Biochemist: The target is a DUF3052 family protein from Actinomycetes: MVAFHREYARLAGEAAGLVEDLADHAALWIAWPRRAAGHVSDITENGLREVFLPLGVVDVKVAALGEDWSGLKFVRRKENRTENRKENRTENQKEKRRS

The starting binder is an antibody Fv: VH: QVQLVQSGAEVKKPGASVKVSCKASGYNFTKYLINWVRQAPGQGLEWMGWIIPDGGITNYAQKVQGRVTMTADTSTSTAYMDLRSLRSDDTAVYYCARSPIDYSDDEFGVWGQGTTVTVSS VL: DIVMTQTPLSLSVTPGQPASISCKSSQSLLDGVGDNDLYWYLQKPGQPPQLLIYKASNRASGVPDRFSGSGSGTDFTLKISRVEAEDVGIYYCMQSFEDPNTFGQGTKVEIK

Predicted starting complex, target first:
């Protein structure tokens, strides 16, 4: 899955949903405007880590995604890939329905 | 049964273009990106770039940036590499090779048979 | 760009004897999940490369157990415990830690 973002605040607001929908062993690429191509954005490589690492993913690769985008590849931490992730989603869904 | 089958050998003049095809079978084409790697006679392996077939996202090596276009047709499970403004030092065997888009162990895990491109006057 | 340096570039081995190939990267290949993004390939004469070792130390499917990989960070080694005639070819290390993916220069292994 590749998600393209230009603004940090919008990315930060969407990040939890992107990670929740990420299947085990799947990768999430986050693309932001590439400074080497002359683009301006408040998203930085370290800014992406600040947003995503607390959500139980880690970055494993950095790459250009065409001429205009920088990309950072995130995957689930090994401890978050199986029953713990599924169990947590189920418990959150139960709590939401009870309210 | 996972295979990458490439188009046949080509002989070109300097300044021409070549388009090499790479047809995939035996797997879900959209779960893997396709790398292109070339090997000049008697020399090592040189990465040229990759394409993610679904959506057509590419990353090209700096040395060929501006002369290469990589495309993919998901309906035929075929990737293409079009190299323009050919020079004699583009003479090489061109390989396609797949890597997972997701985090996996199988980087450059399956290779095509290679396509020889000869550029001569 | 990550430079991959192989030594030796050529190796002549008596059948049944061990072989060892070194690969050094210009920066660490250890990724965020704790894997080394280092791969070994064999290109037999007249064939495309084939994957031997993934993530520095794991044999690919169908690869004989006489092949083993080791190392971490910047220093990696491929060992062949007993070289056989079918092991002749050029061995490459490759990094997938960042783009461009880069290969070592290759190590030609011959039977003497």
């Amino acid at each position: 899955m590749v998600a393209f973002h230009r603004e940090y605040a919008r990315l930060a607001g969407e990040a939890a949903g992107l990670v929740e929908d990420l299947a085990d062993h799947a990768a999430l690429w986050i693309a932001w405007p590439r400074r080497a191509a002359g683009h301006v954005s408040d998203i930085t490589e370290n800014g992406l880590r600040e947003v995503f690492l607390p959500l139980g993913v880690v970055d494993v690769k950095v790459a250009a995604l065409g001429e205009d985008w920088s990309g950072l590849k995130f995957v689930r931490r090994k401890e978050n890939r199986t029953e713990n992730r599924k169990e947590n989603r189920t418990e959150n869904q139960k709590e939401k329905r009870r309210s | 049964q996972v295979q990458l089958v490439q188009s046949g050998a080509e002989v070109k003049k300097p300044g021409a273009s070549v388009k090499v095809s790479c047809k995939a079978s035996g797997y879900n084409f959209t779960k893997y990106l396709i790398n292109w790697v070339r090997q000049a006679p008697g020399q090592g392996l040189e990465w040229m770039g990759w394409i993610i077939p679904d959506g057509g996202i590419t990353n090209y090596a700096q040395k060929v940036q501006g002369r290469v276009t990589m495309t993919a047709d998901t309906s035929t499970s075929t990737a293409y590499m079009d190299l323009r403004s050919l020079r004699s030092d583009d003479t090489a065997v061109y390989y396609c090779a797949r890597s997972p888009i997701d985090y996996s162990d199988d980087e450059f895990g399956v290779w095509g048979q290679g396509t020889t491109v000869t550029v001569s006057s | 760009d990550i430079v991959m340096t192989q030594t030796p570039l050529s190796l002549s081995v008596t059948p049944g004897q061990p072989a060892s190939i070194s690969c050094k990267s210009s920066q660490s290949l250890l990724d965020g999940v704790g894997d080394n993004d280092l791969y070994w390939y064999l290109q037999k004469p007249g064939q495309p490369p084939q994957l031997l070792i993934y993530k520095a130390s794991n044999r690919a499917s169908g690869v004989p157990d006489r092949f083993s990989g080791s190392g971490s960070g910047t220093d990696f080694t491929l060992k062949i415990s007993r070289v056989e005639a079918e092991d002749v070819g050029i061995y490459y290390c490759m990094q997938s830690f960042e783009d461009p993916n880069t290969f070592g220069q290759g190590t030609k292994v011959e039977i003497k």

How does it sit?

Structural biologist: Every structure here, like every gain or loss in binding, is a computational estimate rather than a measurement. Numbering is sequential along the heavy chain (HC) and light chain (LC).

In CDR-H2, HC W50 and I57 cover target L65, with I57 also reaching target V2 and F4. In CDR-H3, HC Y103 lies against target V60 and V75. LC D35 in CDR-L1 and D99 in CDR-L3 form salt bridges with target K78 and K61, respectively. This design is our first template.

Biochemist: Would HC I57A/Y103F with LC D35S disrupt binding?

Structural biologist: Yes, predicted binding is severely disrupted, and no reliable pose emerges. Alanine shrinks a hydrophobic side chain, phenylalanine drops a hydroxyl, and serine removes the charge facing target K78. Any could contribute.

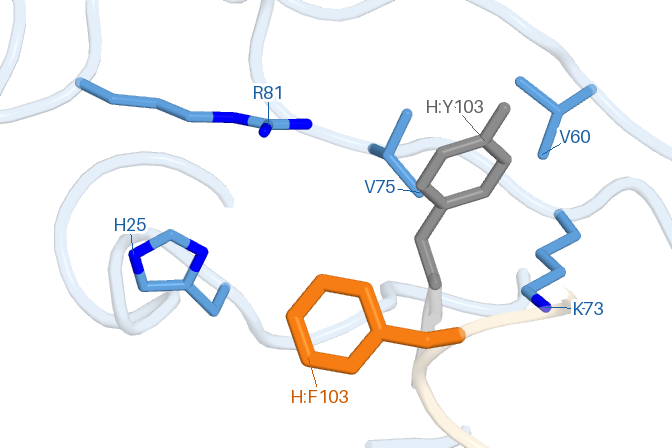
HC Y103F is shown near target V60 and V75, with the old side chain gray, the new orange and target residues blue. Dashes in these pictures mark polar contacts in a single prediction; the text goes by what most predictions agree on, which may be fewer bonds.

Biochemist: With HC I57M/T58V/D102W, is binding tightened or loosened?

Structural biologist: Greatly loosened, by the look of the prediction, and the pose is uncertain. In the template, HC T58 pairs backbones with target G66, and HC D102 in CDR-H3 hydrogen-bonds to target A27's backbone. Tryptophan may be too bulky there.

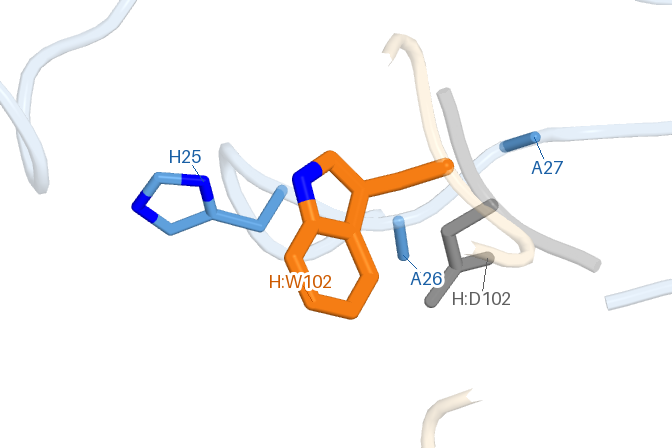
HC D102W is shown beside target H25, A26 and A27.

Biochemist: Suppose someone swaps in HC D102L and LC D99A. An upgrade?

Structural biologist: No, a steep predicted downgrade, without a dependable pose. Neither new side chain can reproduce the aspartates' polar contacts with target A27 and K61.

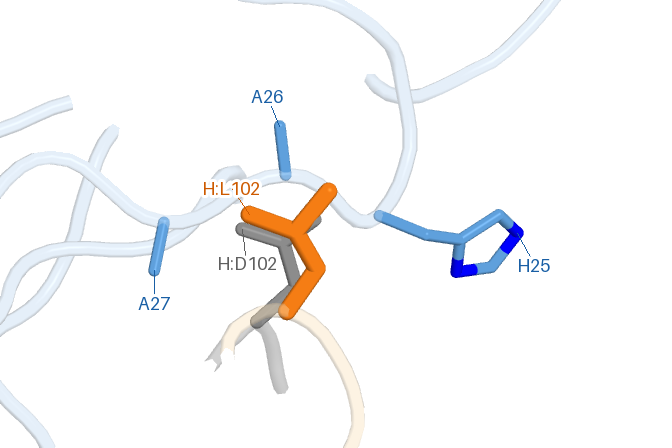
HC D102L is overlaid on the template's pose near target A26 and A27.

Biochemist: Frankly, is HC I57H/D102E/Y103A bad news?

Structural biologist: Yes, modelled binding suffers badly, and the candidate cannot be placed reliably. Histidine brings polarity to the patch around target L65, and alanine removes the ring against target V60 and V75, plausibly weakening both contacts.

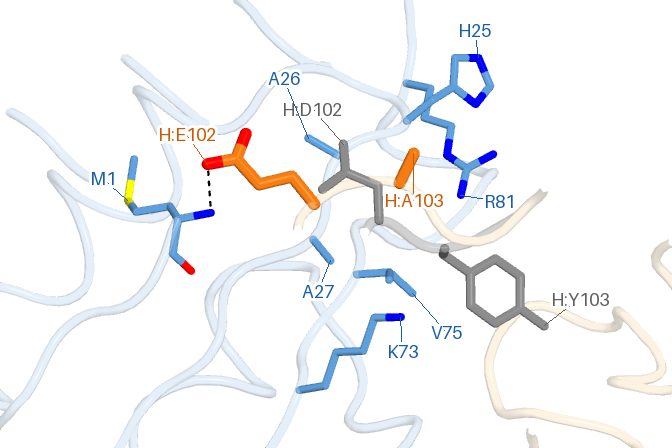
HC D102E/Y103A is shown with target A26, A27 and V75.

Biochemist: HC D102L with LC D99E: keep or toss?

Structural biologist: Toss; computed binding worsens sharply, leaving the pose unresolved. Glutamate preserves the charge facing target K61, so I suspect the leucine, although the longer acid might also fit poorly.

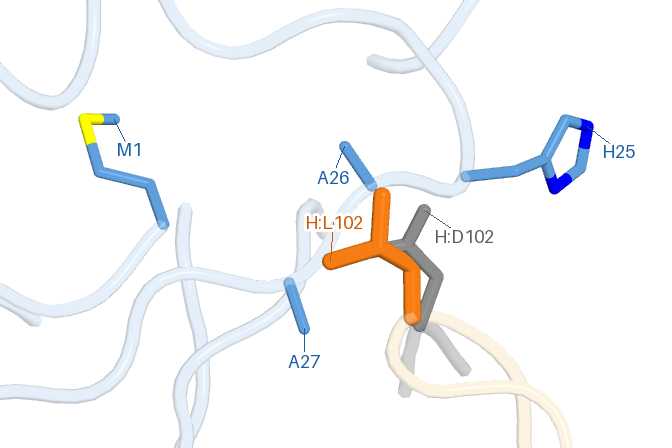
HC D102L is overlaid on the template's pose beside target M1, A26 and A27.

Biochemist: Is LC D35I/F97I neutral as far as binding goes?

Structural biologist: No, it is predicted to be detrimental, with no clear pose. LC F97 in CDR-L3 only grazes target V60 through V62, so losing the charge opposite target K78 seems the likelier cause.

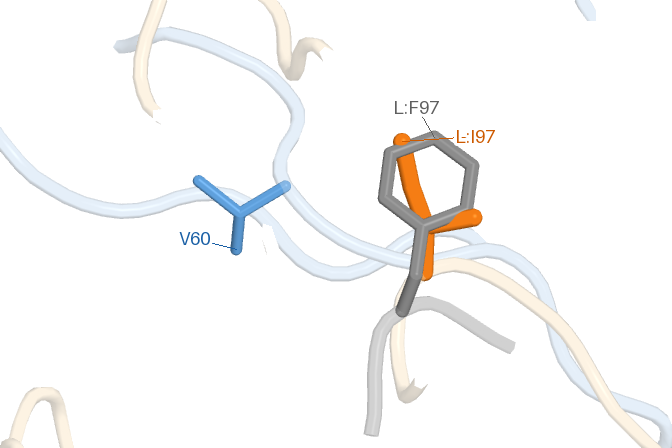
LC F97I is shown near target V60.

Biochemist: Would HC I101V/D102E disrupt binding?

Structural biologist: Yes, heavily in the prediction, which settles on no trustworthy pose. The template's HC I101 hydrogen-bonds through its backbone to target K73, beside HC D102's bond to target A27. Both changes are conservative, suggesting that side-chain length matters in this stretch.

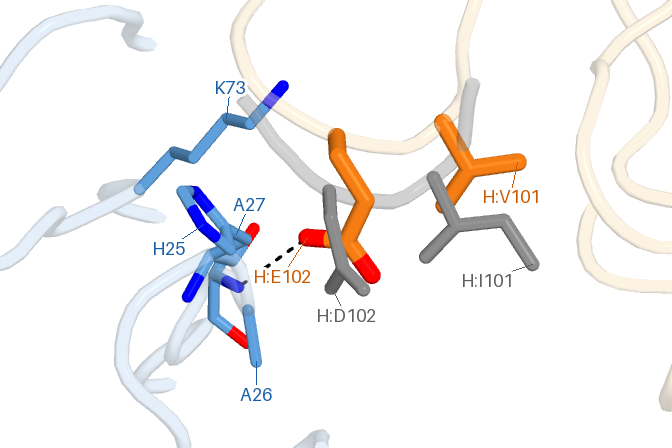
HC I101V/D102E is shown with target A26, A27 and K73.

Biochemist: With HC P100Q and LC D37L/E98W, is binding tightened or loosened?

Structural biologist: Much loosened, as modelled, and the placement is doubtful. The original residues only brush target K73, V60, K61 and V62, so contacts explain little. Replacing proline might alter CDR-H3's shape.

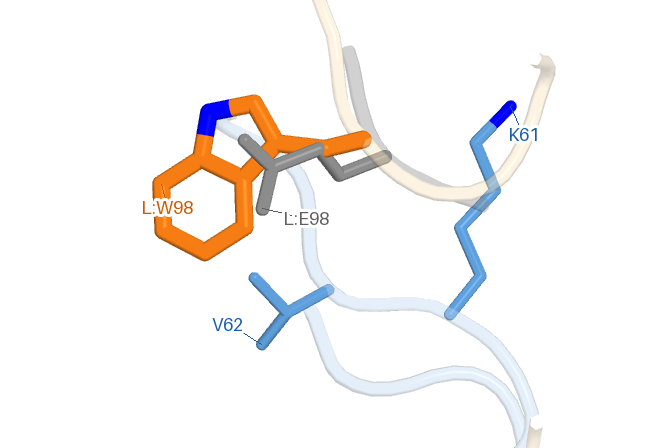
LC E98W is overlaid on the template's pose near target K61 and V62.

Biochemist: Suppose someone swaps in HC S104I/D106E. Would that be an upgrade?

Structural biologist: Yes, a predicted upgrade, and it becomes the template. Neither original CDR-H3 residue holds a steady contact. HC I104 now rests against target V75 and pairs backbones with target H25, while HC E106 remains unengaged. The added hydrophobic surface may help, though the changes are not separated. The loop also sits differently, with HC I101 and Y103 now only skimming the target.

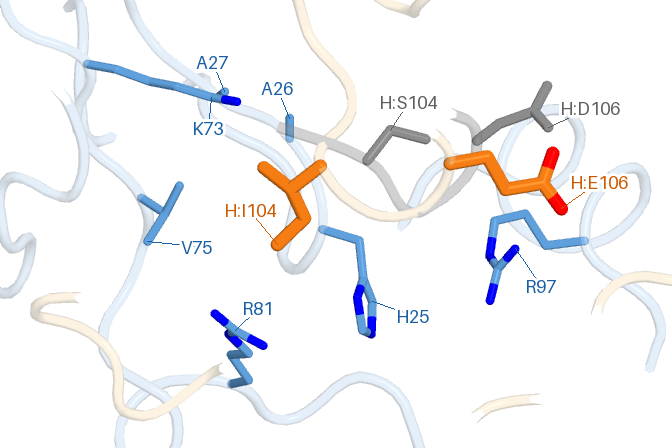
HC S104I/D106E is shown near target H25, K73 and V75, with the old binder overlaid on the new pose.

Biochemist: Is HC I101F/Y103L/E107S bad news for binding?

Structural biologist: No, very good news: predicted binding rises greatly, making this the template. HC F101 nestles against target V2, W29 and L65, a hydrophobic cluster that should suit a phenyl ring, and its backbone bonds to W29. HC L103 contacts target H25, and HC S107 gives up a faint contact with target K73.

The backbones of HC L103 and I104 now bond to that lysine, and HC E106 gains salt bridges with target K61 and K73. The credit belongs to the combination.

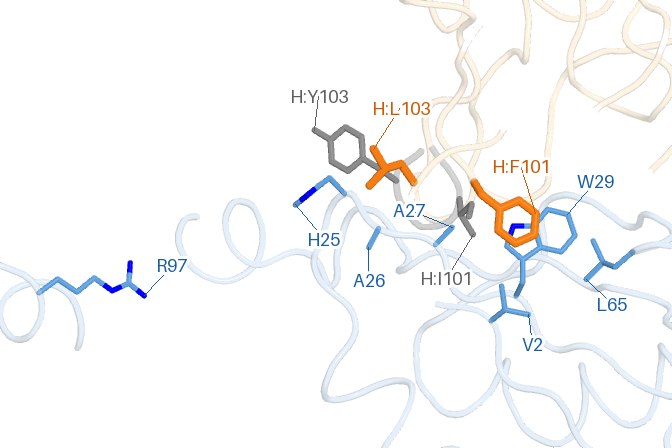
HC I101F/Y103L is shown with target V2, H25, W29 and L65.

Biochemist: HC N59Y/F101M: keep or toss?

Structural biologist: Toss; expected binding worsens drastically. HC Y59 in CDR-H2 makes fuller contact with target A64, but HC M101 retains only target V2, losing W29 and L65. HC L103 lets go of target H25, and both backbone bonds to target K73 disappear. The phenyl ring may brace the whole loop.

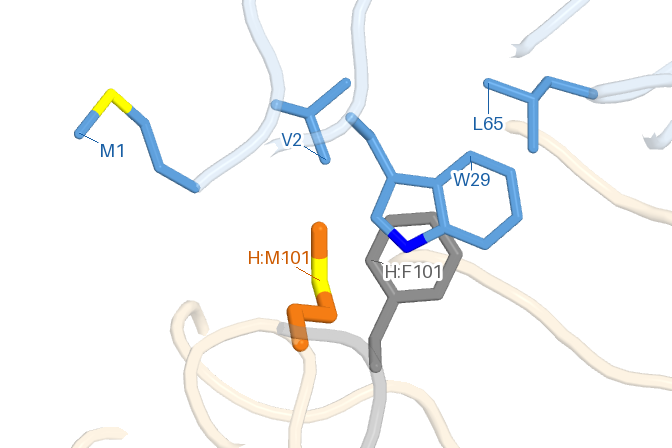
HC F101M is shown near target V2, W29 and L65.

Biochemist: Is HC D102M with LC D37E neutral?

Structural biologist: No, it is computed to be detrimental. Methionine touches target M1 and V2 and keeps the backbone pairing with target A27, but loses aspartate's hydrogen bond to the M1 backbone. LC E37 loses a glancing contact with target V60. Extra packing apparently fails to compensate.

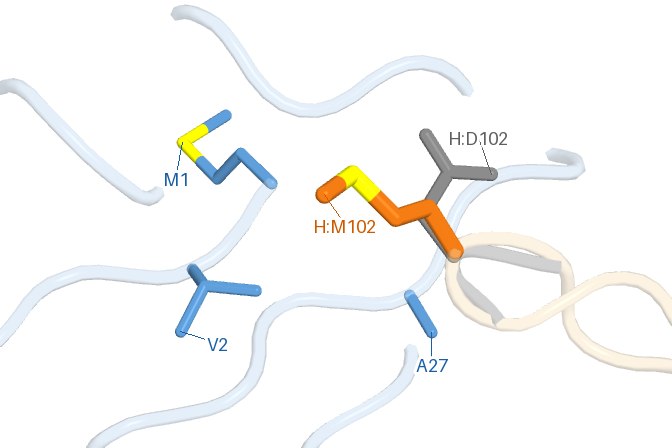
HC D102M is shown near target M1, V2 and A27, with the old binder overlaid on the new pose.

Biochemist: Would HC F101W/L103Y disrupt binding?

Structural biologist: Yes, predicted binding weakens. Tryptophan keeps target V2 and W29 but misses L65, while tyrosine keeps the backbone bond to target K73 but no longer lies against H25. The larger side chains seem to fit less well.

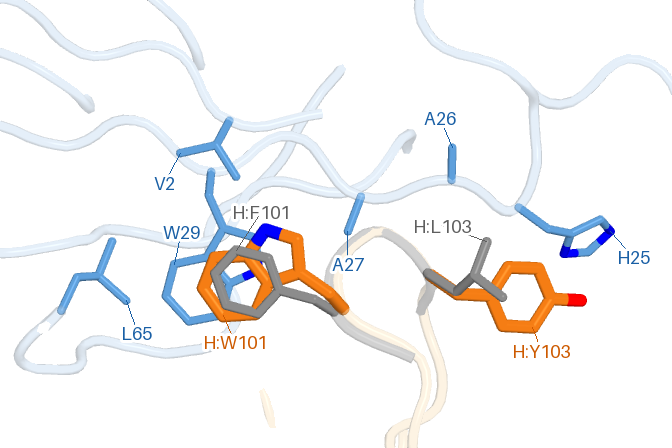
HC F101W/L103Y is shown with target V2, H25, W29 and L65.

Biochemist: With HC D102L/L103Y, is binding tightened or loosened?

Structural biologist: Loosened, going by the model. Packing against target M1 and H25 survives, but the hydrogen bond to M1 goes, as do both backbone bonds to target K73. HC F101 also loses target L65, and HC E106 loses target K61, suggesting a disturbance along the loop.

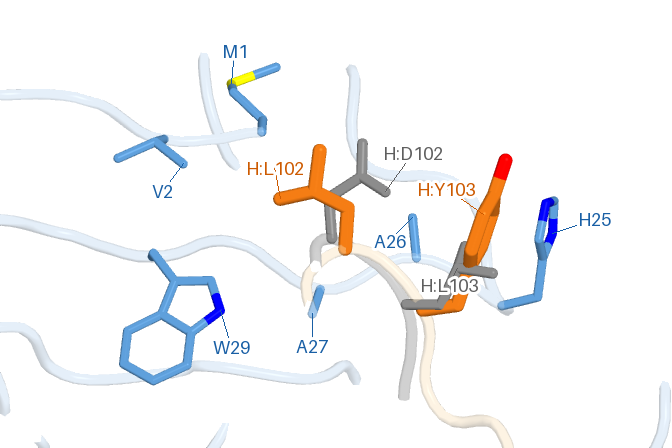
HC D102L/L103Y is shown with target M1, H25 and A27.

Biochemist: Suppose someone swaps in HC N59L and LC D99F. An upgrade?

Structural biologist: Yes, a computed upgrade, carried forward as the template. HC L59 settles against target A64, which asparagine hardly reaches. LC F99 trades the salt bridge with target K61 for packing against K61 and A63, while LC S96 gains a hydrogen bond to that lysine. Plausibly the ring covers lysine's hydrocarbon stem while serine supplies a polar partner.

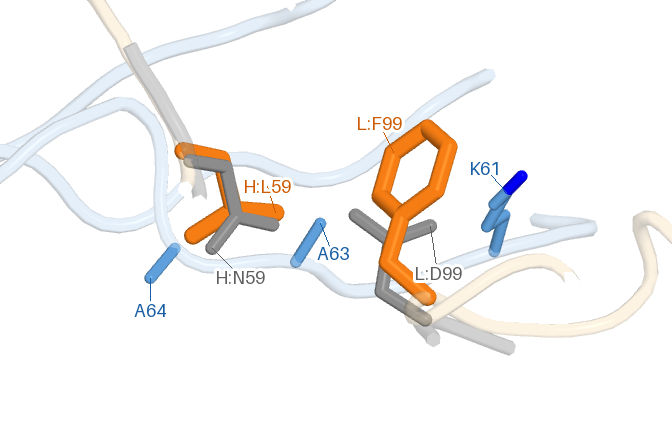
HC N59L and LC D99F are shown with target K61, A63 and A64.

Biochemist: Is HC L103M/I104L with LC E98L bad news?

Structural biologist: Yes, modelled binding suffers. HC M103 loses packing against target H25 and A26. HC L104 keeps target H25 and V75 but drops its backbone bond to K73. LC L98 no longer brushes target K61, and HC L59 slips off target A64. Shape seems to matter beyond hydrophobicity.

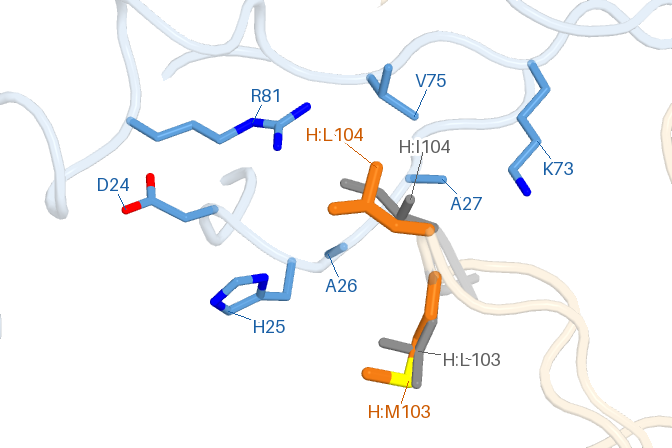
HC L103M/I104L is shown with target H25, A26, K73 and V75.

Biochemist: HC D102L/I104H: keep or toss?

Structural biologist: Toss; predicted binding falls steeply, with no convincing pose. Leucine cannot make aspartate's hydrogen bond to target M1, and polar histidine may suit target V75 poorly.

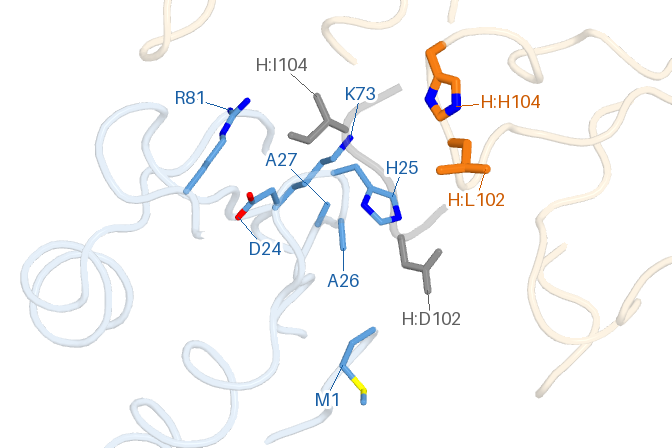
HC D102L/I104H is overlaid on the template's pose near target M1, H25 and K73.

Biochemist: Which design comes out best?

Structural biologist: The one carrying HC N59L/I101F/Y103L/S104I/D106E/E107S and LC D99F. It is predicted to bind far better than the start, with a confidently modelled interface: VH: QVQLVQSGAEVKKPGASVKVSCKASGYNFTKYLINWVRQAPGQGLEWMGWIIPDGGITLYAQKVQGRVTMTADTSTSTAYMDLRSLRSDDTAVYYCARSPFDLIDESFGVWGQGTTVTVSS VL: DIVMTQTPLSLSVTPGQPASISCKSSQSLLDGVGDNDLYWYLQKPGQPPQLLIYKASNRASGVPDRFSGSGSGTDFTLKISRVEAEDVGIYYCMQSFEFPNTFGQGTKVEIK

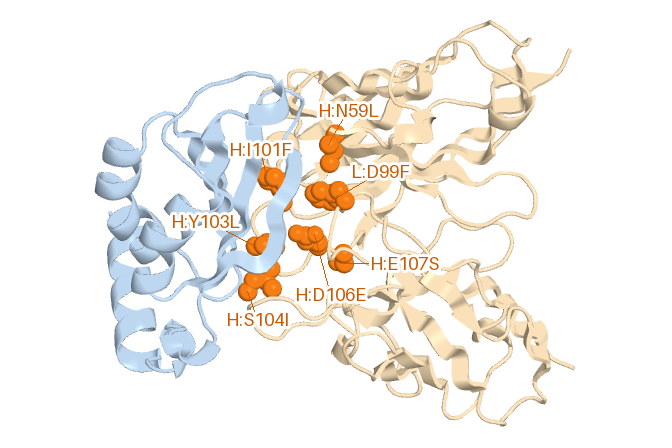
The final complex is shown with the target pale blue, the binder pale orange and side chains differing from the start as orange spheres.

Biochemist: What does this target want from a binder?

Structural biologist: The predictions favor a CDR-H3 that combines backbone hydrogen bonds with fitted hydrophobic side chains: HC F101 against target V2, W29 and L65, HC L103 against target H25 and A26, and HC I104 against target H25 and V75. Around it, HC W50, I57 and L59 cover target F4, A64 and L65, LC V33 meets target V58, V60 and V75, and LC F99 covers target K61 and A63.

They also favor acids at HC D102 for target M1's backbone, HC E106 for target K61 and K73, and LC D35 for target K78. Every candidate replacing HC D102, HC I57 or LC D35 fares worse, as do those with methionine or tryptophan for HC F101, tyrosine or methionine for HC L103, and leucine or histidine for HC I104. Those are the changes to avoid, though each comes with others, so individual blame remains an inference.